Side-chain variants of a minibinder against a Leptospira MarR family protein

The target was a protein from Leptospira belonging to the MarR family of transcriptional regulators. The site was mainly helical, with neighbouring strands and loops, and the binder was an 89-residue miniprotein. All structures and binding outcomes described here were computed, and none was measured.

Target sequence: MADSSSKKLSRKEILESVMMAIREMSALSVIISQTVAEKVGINSTDMECGDFLHMYGPMTAGKLAELSGLTTGAITGVIDRLEKANVAKREPDPSDRRKVLVVPCYKRVKEFESHYASLGKSASEALERYSTEQLNTFLSISRDMISISQTEIKHMREVE

Starting binder sequence: GMFFFGVMIALALLDGDGKKDDEFSVILGQLLFHVLSGLNLKDLAERVKRFADVNDDERAFLDELLDAIDDELSDEEIIEIIREFTRRR

Here is the predicted structure of the unmutated complex.
Amino acid sequence: MADSSSKKLSRKEILESVMMAIREMSALSVIISQTVAEKVGINSTDMECGDFLHMYGPMTAGKLAELSGLTTGAITGVIDRLEKANVAKREPDPSDRRKVLVVPCYKRVKEFESHYASLGKSASEALERYSTEQLNTFLSISRDMISISQTEIKHMREVE
Amino acid sequence: GMFFFGVMIALALLDGDGKKDDEFSVILGQLLFHVLSGLNLKDLAERVKRFADVNDDERAFLDELLDAIDDELSDEEIIEIIREFTRRR
């Protein structure tokens, strides 16, 4: 049972290490986003709102506030900073000119690409070193974690 | 933030030699990311057509993609449409 000199990690130790790795990856993801935000001249909240615009496309300020969990007053400041940083802009809705949409601004594509391109390439190269079976297992685990997170966020927002 | 990290991984998978660095290349990465992540690809393609300043070739590509989605082609077939357009640009 106790063989401290040549012991393989137990299943419990491996699971604990995996959970710690997930936690550290999550923390580093926040730091990466903050680092890029600082280089672009916006804060972390602004960067998150910019992500929603790029992920889901143009939307009203009200919708963006809803997705972000921000007040109407707070979102106005976010949009102002995103405009100053050339990350987003306000435009009339082509289908209803009385509506104003917040639209992602693609002119900074090259700058965004430069901040994430090296990381994306490094990650892609690291993944290439693993077998198809290892990658399929990682994909399955990753999808489980995504599903769990989405379910828990929904439960948290359904306050009783 | 981390959305762009995922988009850049997807772009690296599409364009291994890195020759494509214009504004539409990020959109191609986003389209691939949506397919791989199970996000709404049709909605993204329609919004790009509506709000992005796309040229005639890019618009034709988006129309082909939307037709493929409506015809319920497999994810692999859709990925190949994206990959083929990336190559011929």
């Amino acid at each position: 049972m106790a063989d401290s000199s040549s012991k393989k990690l137990s299943r419990k130790e491996i699971l604990e290490s995996v959970m710690m790795a997930i936690r550290e990856m999550s923390a580093l993801s926040v730091i990466i986003s903050q680092t890029v935000a600082e280089k672009v001249g916006i804060n972390s909240t602004d960067m998150e709102c910019g992500d929603f615009l790029h992920m889901y496309g143009p939307m009203t300020a009200g919708k963006l506030a809803e997705l972000s969990g921000l007040t109407t007053g707070a979102i106005t400041g976010v949009i102002d900073r995103l405009e100053k940083a050339n990350v987003a802009k306000r435009e009339p809705d082509p289908s209803d000119r009385r509506k104003v949409l917040v639209v992602p601004c693609y002119k900074r594509v090259k700058e965004f690409e430069s901040h994430y391109a090296s990381l994306g390439k490094s990650a892609s190269e690291a993944l290439e070193r693993y077998s198809t079976e290892q990658l399929n297992t990682f994909l399955s685990i990753s999808r489980d974690m995504i599903s769990i997170s989405q379910t828990e966020i929904k439960h948290m927002r359904e306050v009783e | 933030g981390m959305f762009f990290f995922g988009v850049m991984i997807a772009l690296a998978l599409l364009d291994g030699d890195g020759k494509k660095d214009d504004e539409f290349s990020v959109i191609l990465g986003q389209l691939l990311f949506h397919v791989l992540s199970g996000l709404n690809l049709k909605d993204l393609a329609e919004r790009v057509k509506r709000f992005a300043d796309v040229n005639d070739d890019e618009r034709a590509f988006l129309d082909e993609l939307l037709d493929a989605i409506d015809d319920e082609l497999s994810d692999e077939e859709i990925i190949e449409i994206i990959r083929e357009f990336t190559r011929r640009r």

The starting design could not be placed reliably on the target. Each variant was made from the best design so far and compared with it.

With F3I, in the binder's first helix, predicted binding suffered. Neither the phenylalanine nor the isoleucine version settled into a dependable position on the target, so no contacts could explain the difference. Phe3 was retained.

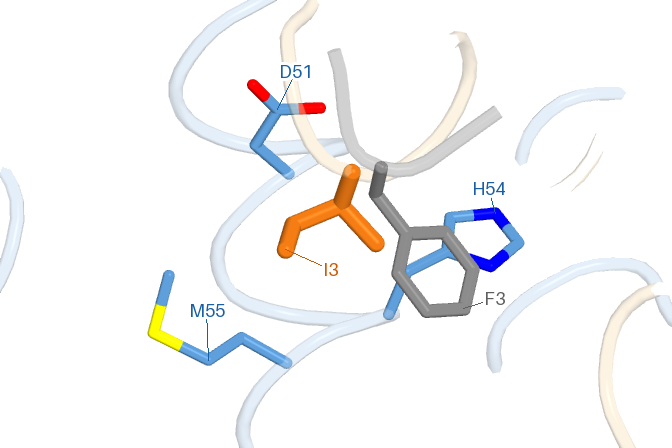
The F3I change, with the old side chain in gray, the new one in orange and target residues Asp51, His54 and Met55 in blue. Here and below, any dashes link polar atoms that lie close in one sampled model; the text follows the consensus of the predictions, so the two can differ.

As far as binding the target went, F4W, at the next position in the helix, was predicted to be highly beneficial. The binder now took up a well-defined position, with Trp4 resting against target residues His54, Val109, Phe112 and Tyr116. The broad indole ring probably filled this largely aromatic pocket more completely than phenylalanine could. This variant became the best design so far.

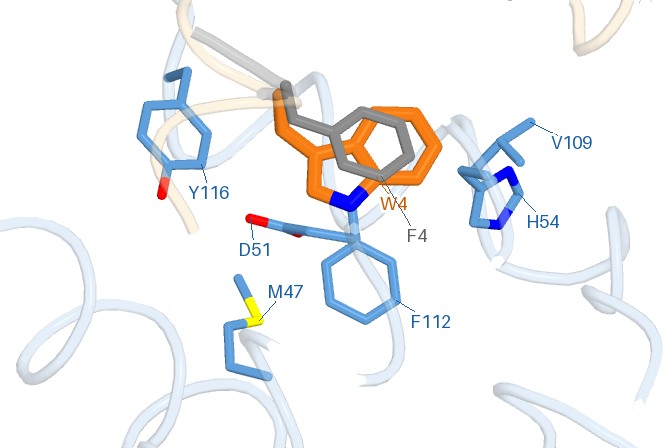
The F4W change with target residues His54, Val109, Phe112 and Tyr116.

Under F3T, the computed affinity fell sharply. Phe3 had lain against target residues Asp51, His54 and Met55, whereas the threonine variant had no reliable placement at all. Together with the isoleucine result, this suggested that a short, branched side chain could not stand in for a flat ring here. The change was discarded.

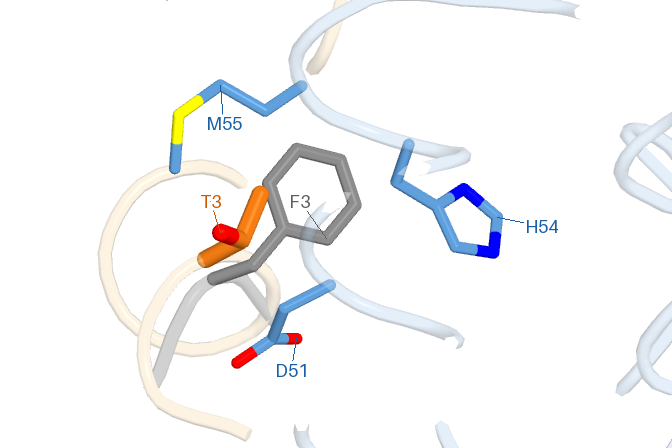
The F3T change with target residues Asp51, His54 and Met55.

In the case of R47K, in the third helix, modelled binding weakened. Arg47 had hydrogen-bonded to the target backbone at His54 and Met55 and touched Gly57 and Pro58, while lysine kept only the Pro58 contact. Binder Gln30 also lost its bond to the His54 backbone. Conserving the positive charge was evidently not enough to preserve these interactions, and lysine was not adopted.

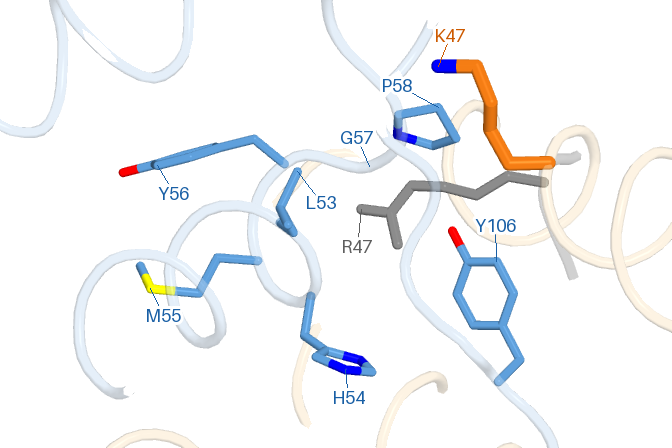
The R47K change with target residues His54, Met55, Gly57 and Pro58.

For target binding, F3Y was predicted to be beneficial. Tyrosine met the same target residues as phenylalanine, namely Asp51, His54 and Met55, while the hydrogen bond from binder Gln30 moved from the backbone of His54 to its side chain. A ring with a polar edge may have suited this partly polar patch, although no hydrogen bond from the new hydroxyl was seen. Tyr3 was carried forward.

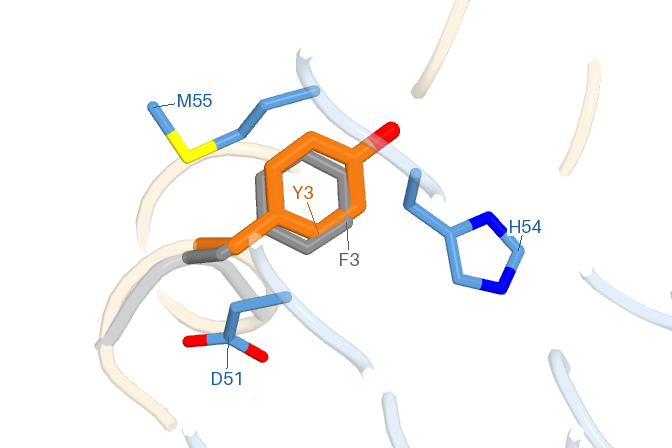
The F3Y change with target residues Asp51, His54 and Met55.

Under R47S, the expected affinity moved upward. In the best design so far, Arg47 had hydrogen-bonded to target Tyr106 and the His54 backbone and reached Gly57, Pro58 and Pro104. Serine retained only the bond to Tyr106, so the contacts alone did not explain the gain. A short side chain may have been less costly to immobilize than either arginine or lysine. Ser47 was kept.

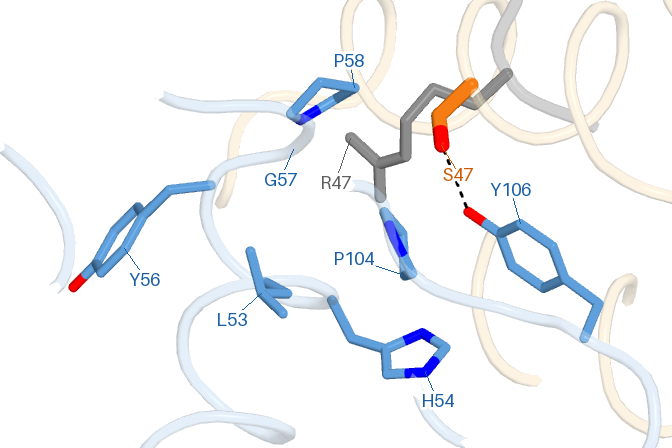
The R47S change with target residues His54, Gly57, Pro58, Pro104 and Tyr106.

With A12F, farther along the first helix, predicted binding was essentially unaffected. Ala12 had made no persistent contact with the target, and phenylalanine extended to target Ser124. A small polar residue at the rim of the site probably offered the ring little hydrophobic surface to bury. Ala12 stayed in place.

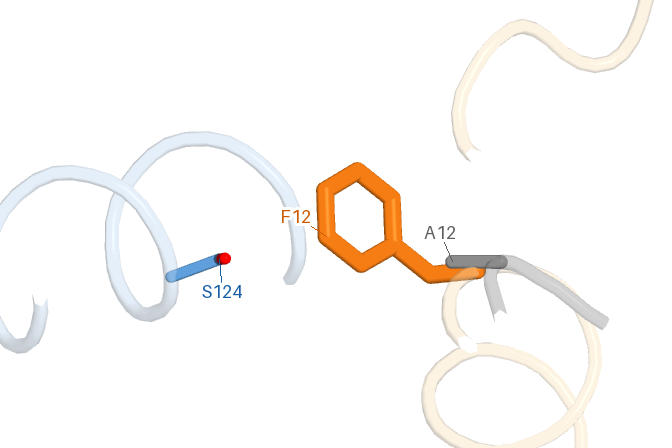
The A12F change with target residue Ser124.

As far as modelled binding went, G1I, at the binder's amino terminus, was detrimental. The backbone of Gly1 had hydrogen-bonded to target Asp51 and Tyr116, and isoleucine exchanged those bonds for a contact with target Met55. Glycine's flexibility and lack of a side chain presumably let the terminus approach its polar partners. Gly1 was retained.

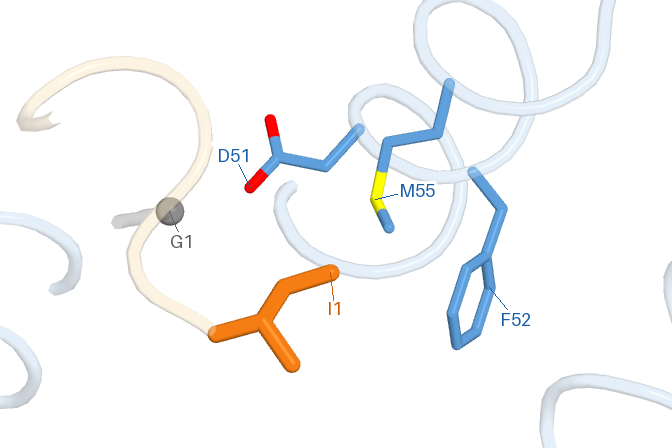
The G1I change, with the old binder laid onto the new pose, beside target residues Asp51, Phe52 and Met55.

Under W4K, the predicted affinity moved downward. Lysine formed a hydrogen bond to target His54 and still lay against Phe112 and Tyr116, but it lost tryptophan's contact with Val109. New hydrogen bonds from binder Met2 and Tyr3 did not compensate. A slender, charged chain was probably a poor filler for a pocket that accommodated an indole, and the change was rejected.

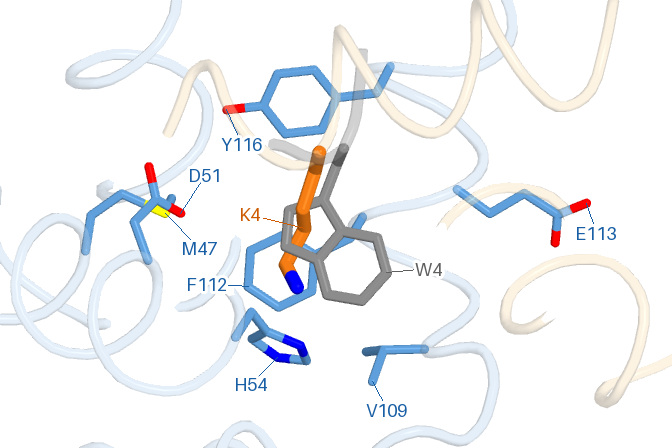
The W4K change with target residues His54, Val109, Phe112 and Tyr116.

On the reversion Y3F, computed binding suffered. The ring again contacted target Asp51, His54 and Met55, but contacts shifted along the first helix, where Phe5 gained target Gly120 and Ala123 and Leu11 lost target Glu113. The local contacts gave no clear cause, but the preference for tyrosine now held with either arginine or serine at binder position 47. Tyr3 remained.

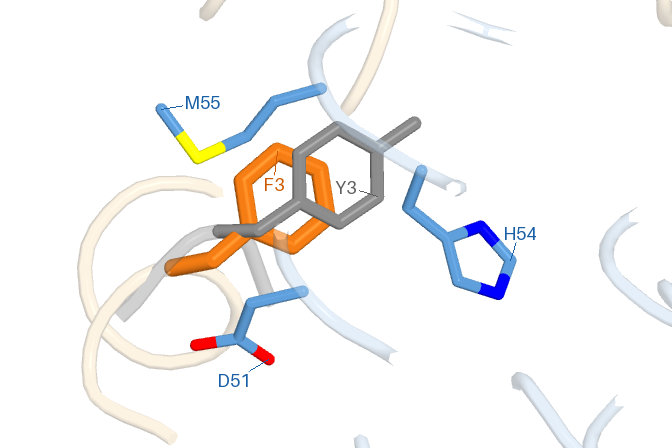
The Y3F change with target residues Asp51, His54 and Met55.

In terms of predicted binding, W4V was detrimental. Valine touched target Val109 and Tyr116 but no longer reached His54 or Phe112, and binder Met8 and Leu11 lost contacts as well. Hydrophobic character alone therefore seemed insufficient without the span of the indole ring. Trp4 was retained.

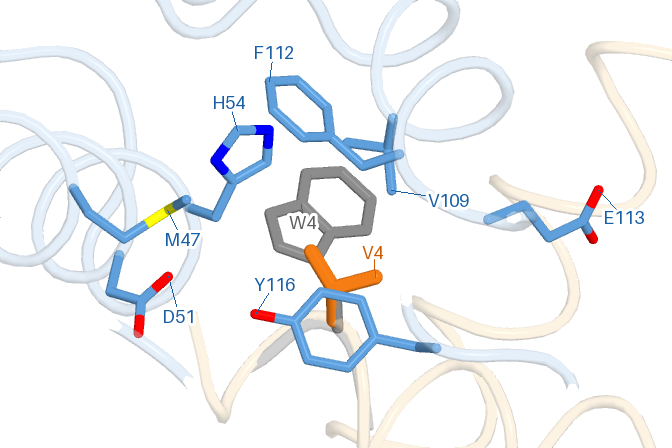
The W4V change with target residues His54, Val109, Phe112 and Tyr116.

Under Q30V, in the second helix, the modelled affinity declined. Gln30 had hydrogen-bonded to target His54, whereas valine, which is shorter and has no polar group on its side chain, made no lasting contact with the target. The missing bond offered a plausible explanation, and the variant was set aside.

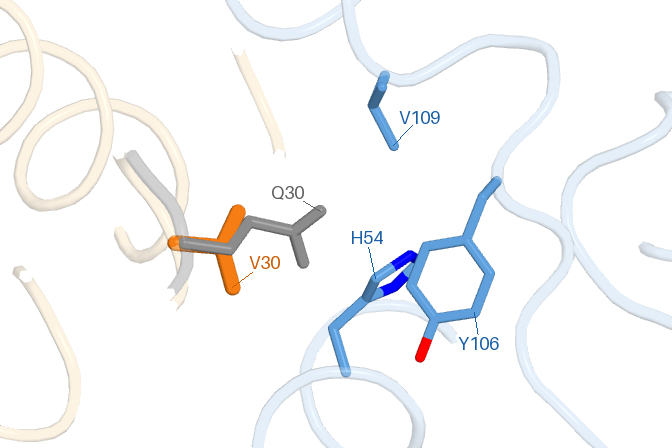
The Q30V change with target residues His54, Tyr106 and Val109.

With Q30Y, predicted binding suffered greatly. Tyrosine pressed against target His54, Tyr106 and Val109 but did not reproduce glutamine's hydrogen bond. Touching more of the target was no advantage here, possibly because the rigid ring crowded a space better suited to a slim amide. Gln30 was kept.

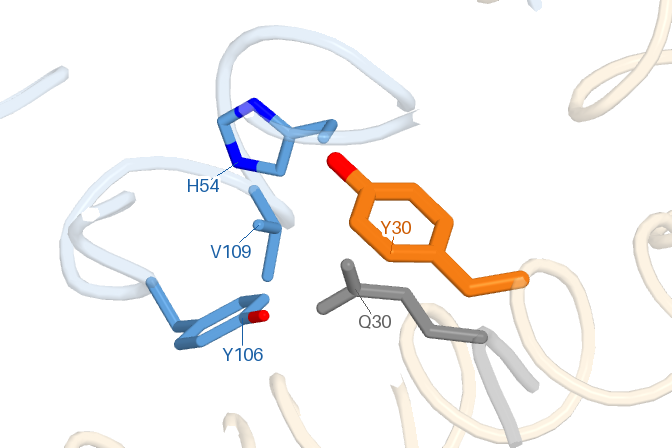
The Q30Y change with target residues His54, Tyr106 and Val109.

As far as binding the target went, the pairing of M8A in the first helix with F51Y in the third was predicted to be beneficial. Ala8 kept methionine's contacts with target Glu113 and Tyr116 but gave up Gly120, which binder Phe5 now reached. Tyr51 kept phenylalanine's contacts with target Pro58, Glu91 and Val103 but left Tyr106, and binder Arg50 came against target Pro94. Alanine may have let the helix sit closer, and tyrosine may have suited the partly polar surface, but neither change was tested alone. Both were carried forward.

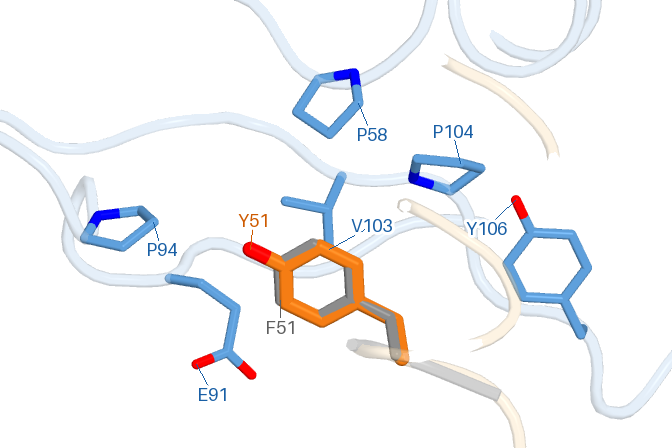
The F51Y change with target residues Pro58, Glu91, Pro94, Val103 and Tyr106.

Under Q30N, the computed affinity hardly moved. The shorter asparagine only grazed target His54, to which glutamine had hydrogen-bonded. That bond alone was thus unlikely to account for the valine and tyrosine results, and the position seemed instead to favor a modestly sized polar side chain. With no clear gain, Gln30 stayed.

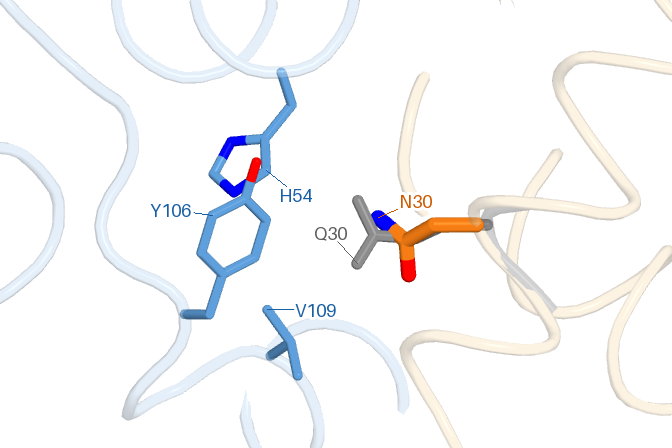
The Q30N change with target residues His54, Tyr106 and Val109.

When W4K and A8N were made together, predicted binding weakened severely. Lys4 remained against target Phe112 and Tyr116 but lost tryptophan's contacts with His54, Val109 and Glu113. Asn8 kept target Tyr116 and traded Glu113 for Ala117, while the salt bridge from binder Asp21 switched from target Lys110 to Arg108. Lysine had already been unfavorable on its own in an earlier background, so it probably contributed, but the share due to asparagine could not be isolated. Neither change was kept.

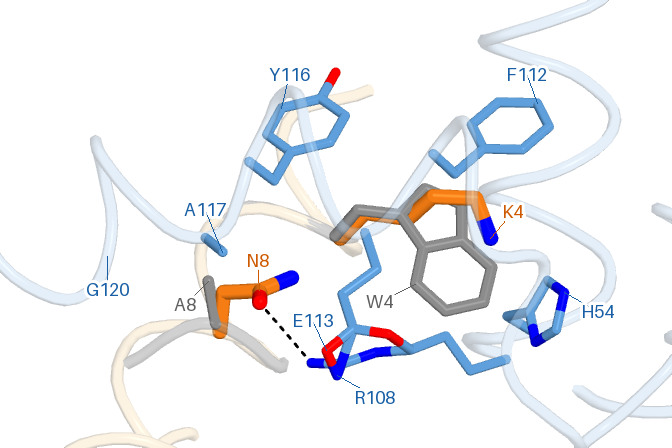
The W4K and A8N changes with target residues His54, Phe112, Glu113, Tyr116 and Ala117.

The best design overall combined F3Y, F4W, M8A, R47S and F51Y. It was predicted to bind far better than the starting design, and its interface was modelled with confidence.

Final binder sequence: GMYWFGVAIALALLDGDGKKDDEFSVILGQLLFHVLSGLNLKDLAESVKRYADVNDDERAFLDELLDAIDDELSDEEIIEIIREFTRRR

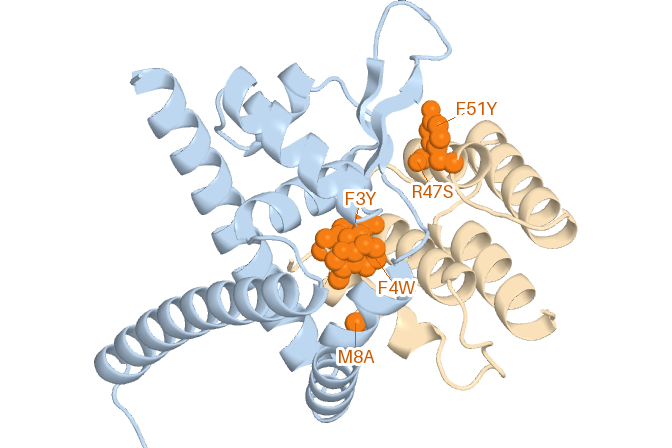
The final complex, with the target in pale blue, the binder in pale orange and the side chains that differ from the start as orange spheres.

The predictions favored an interface anchored by the start of the binder's first helix. Position 4 was best served by tryptophan, spanning target His54, Val109, Phe112, Glu113 and Tyr116. Position 3 called for an aromatic ring, preferably tyrosine, against target Asp51, His54 and Met55, and glycine at position 1 allowed backbone hydrogen bonds to target Asp51 and Tyr116. Around this anchor, the models favored glutamine or asparagine at position 30 near target His54, serine at position 47 beside target Tyr106, and alanine at position 8 paired with tyrosine at position 51. Binder Phe5 and the salt bridge from Asp21 to target Lys110 also formed part of the interface, although neither was varied.

An added ring at position 12 brought no predicted benefit. The choices that the predictions disfavored were smaller or charged residues at position 4, branched nonaromatic residues at position 3, isoleucine at the amino terminus, valine or tyrosine at position 30, and long basic side chains at position 47.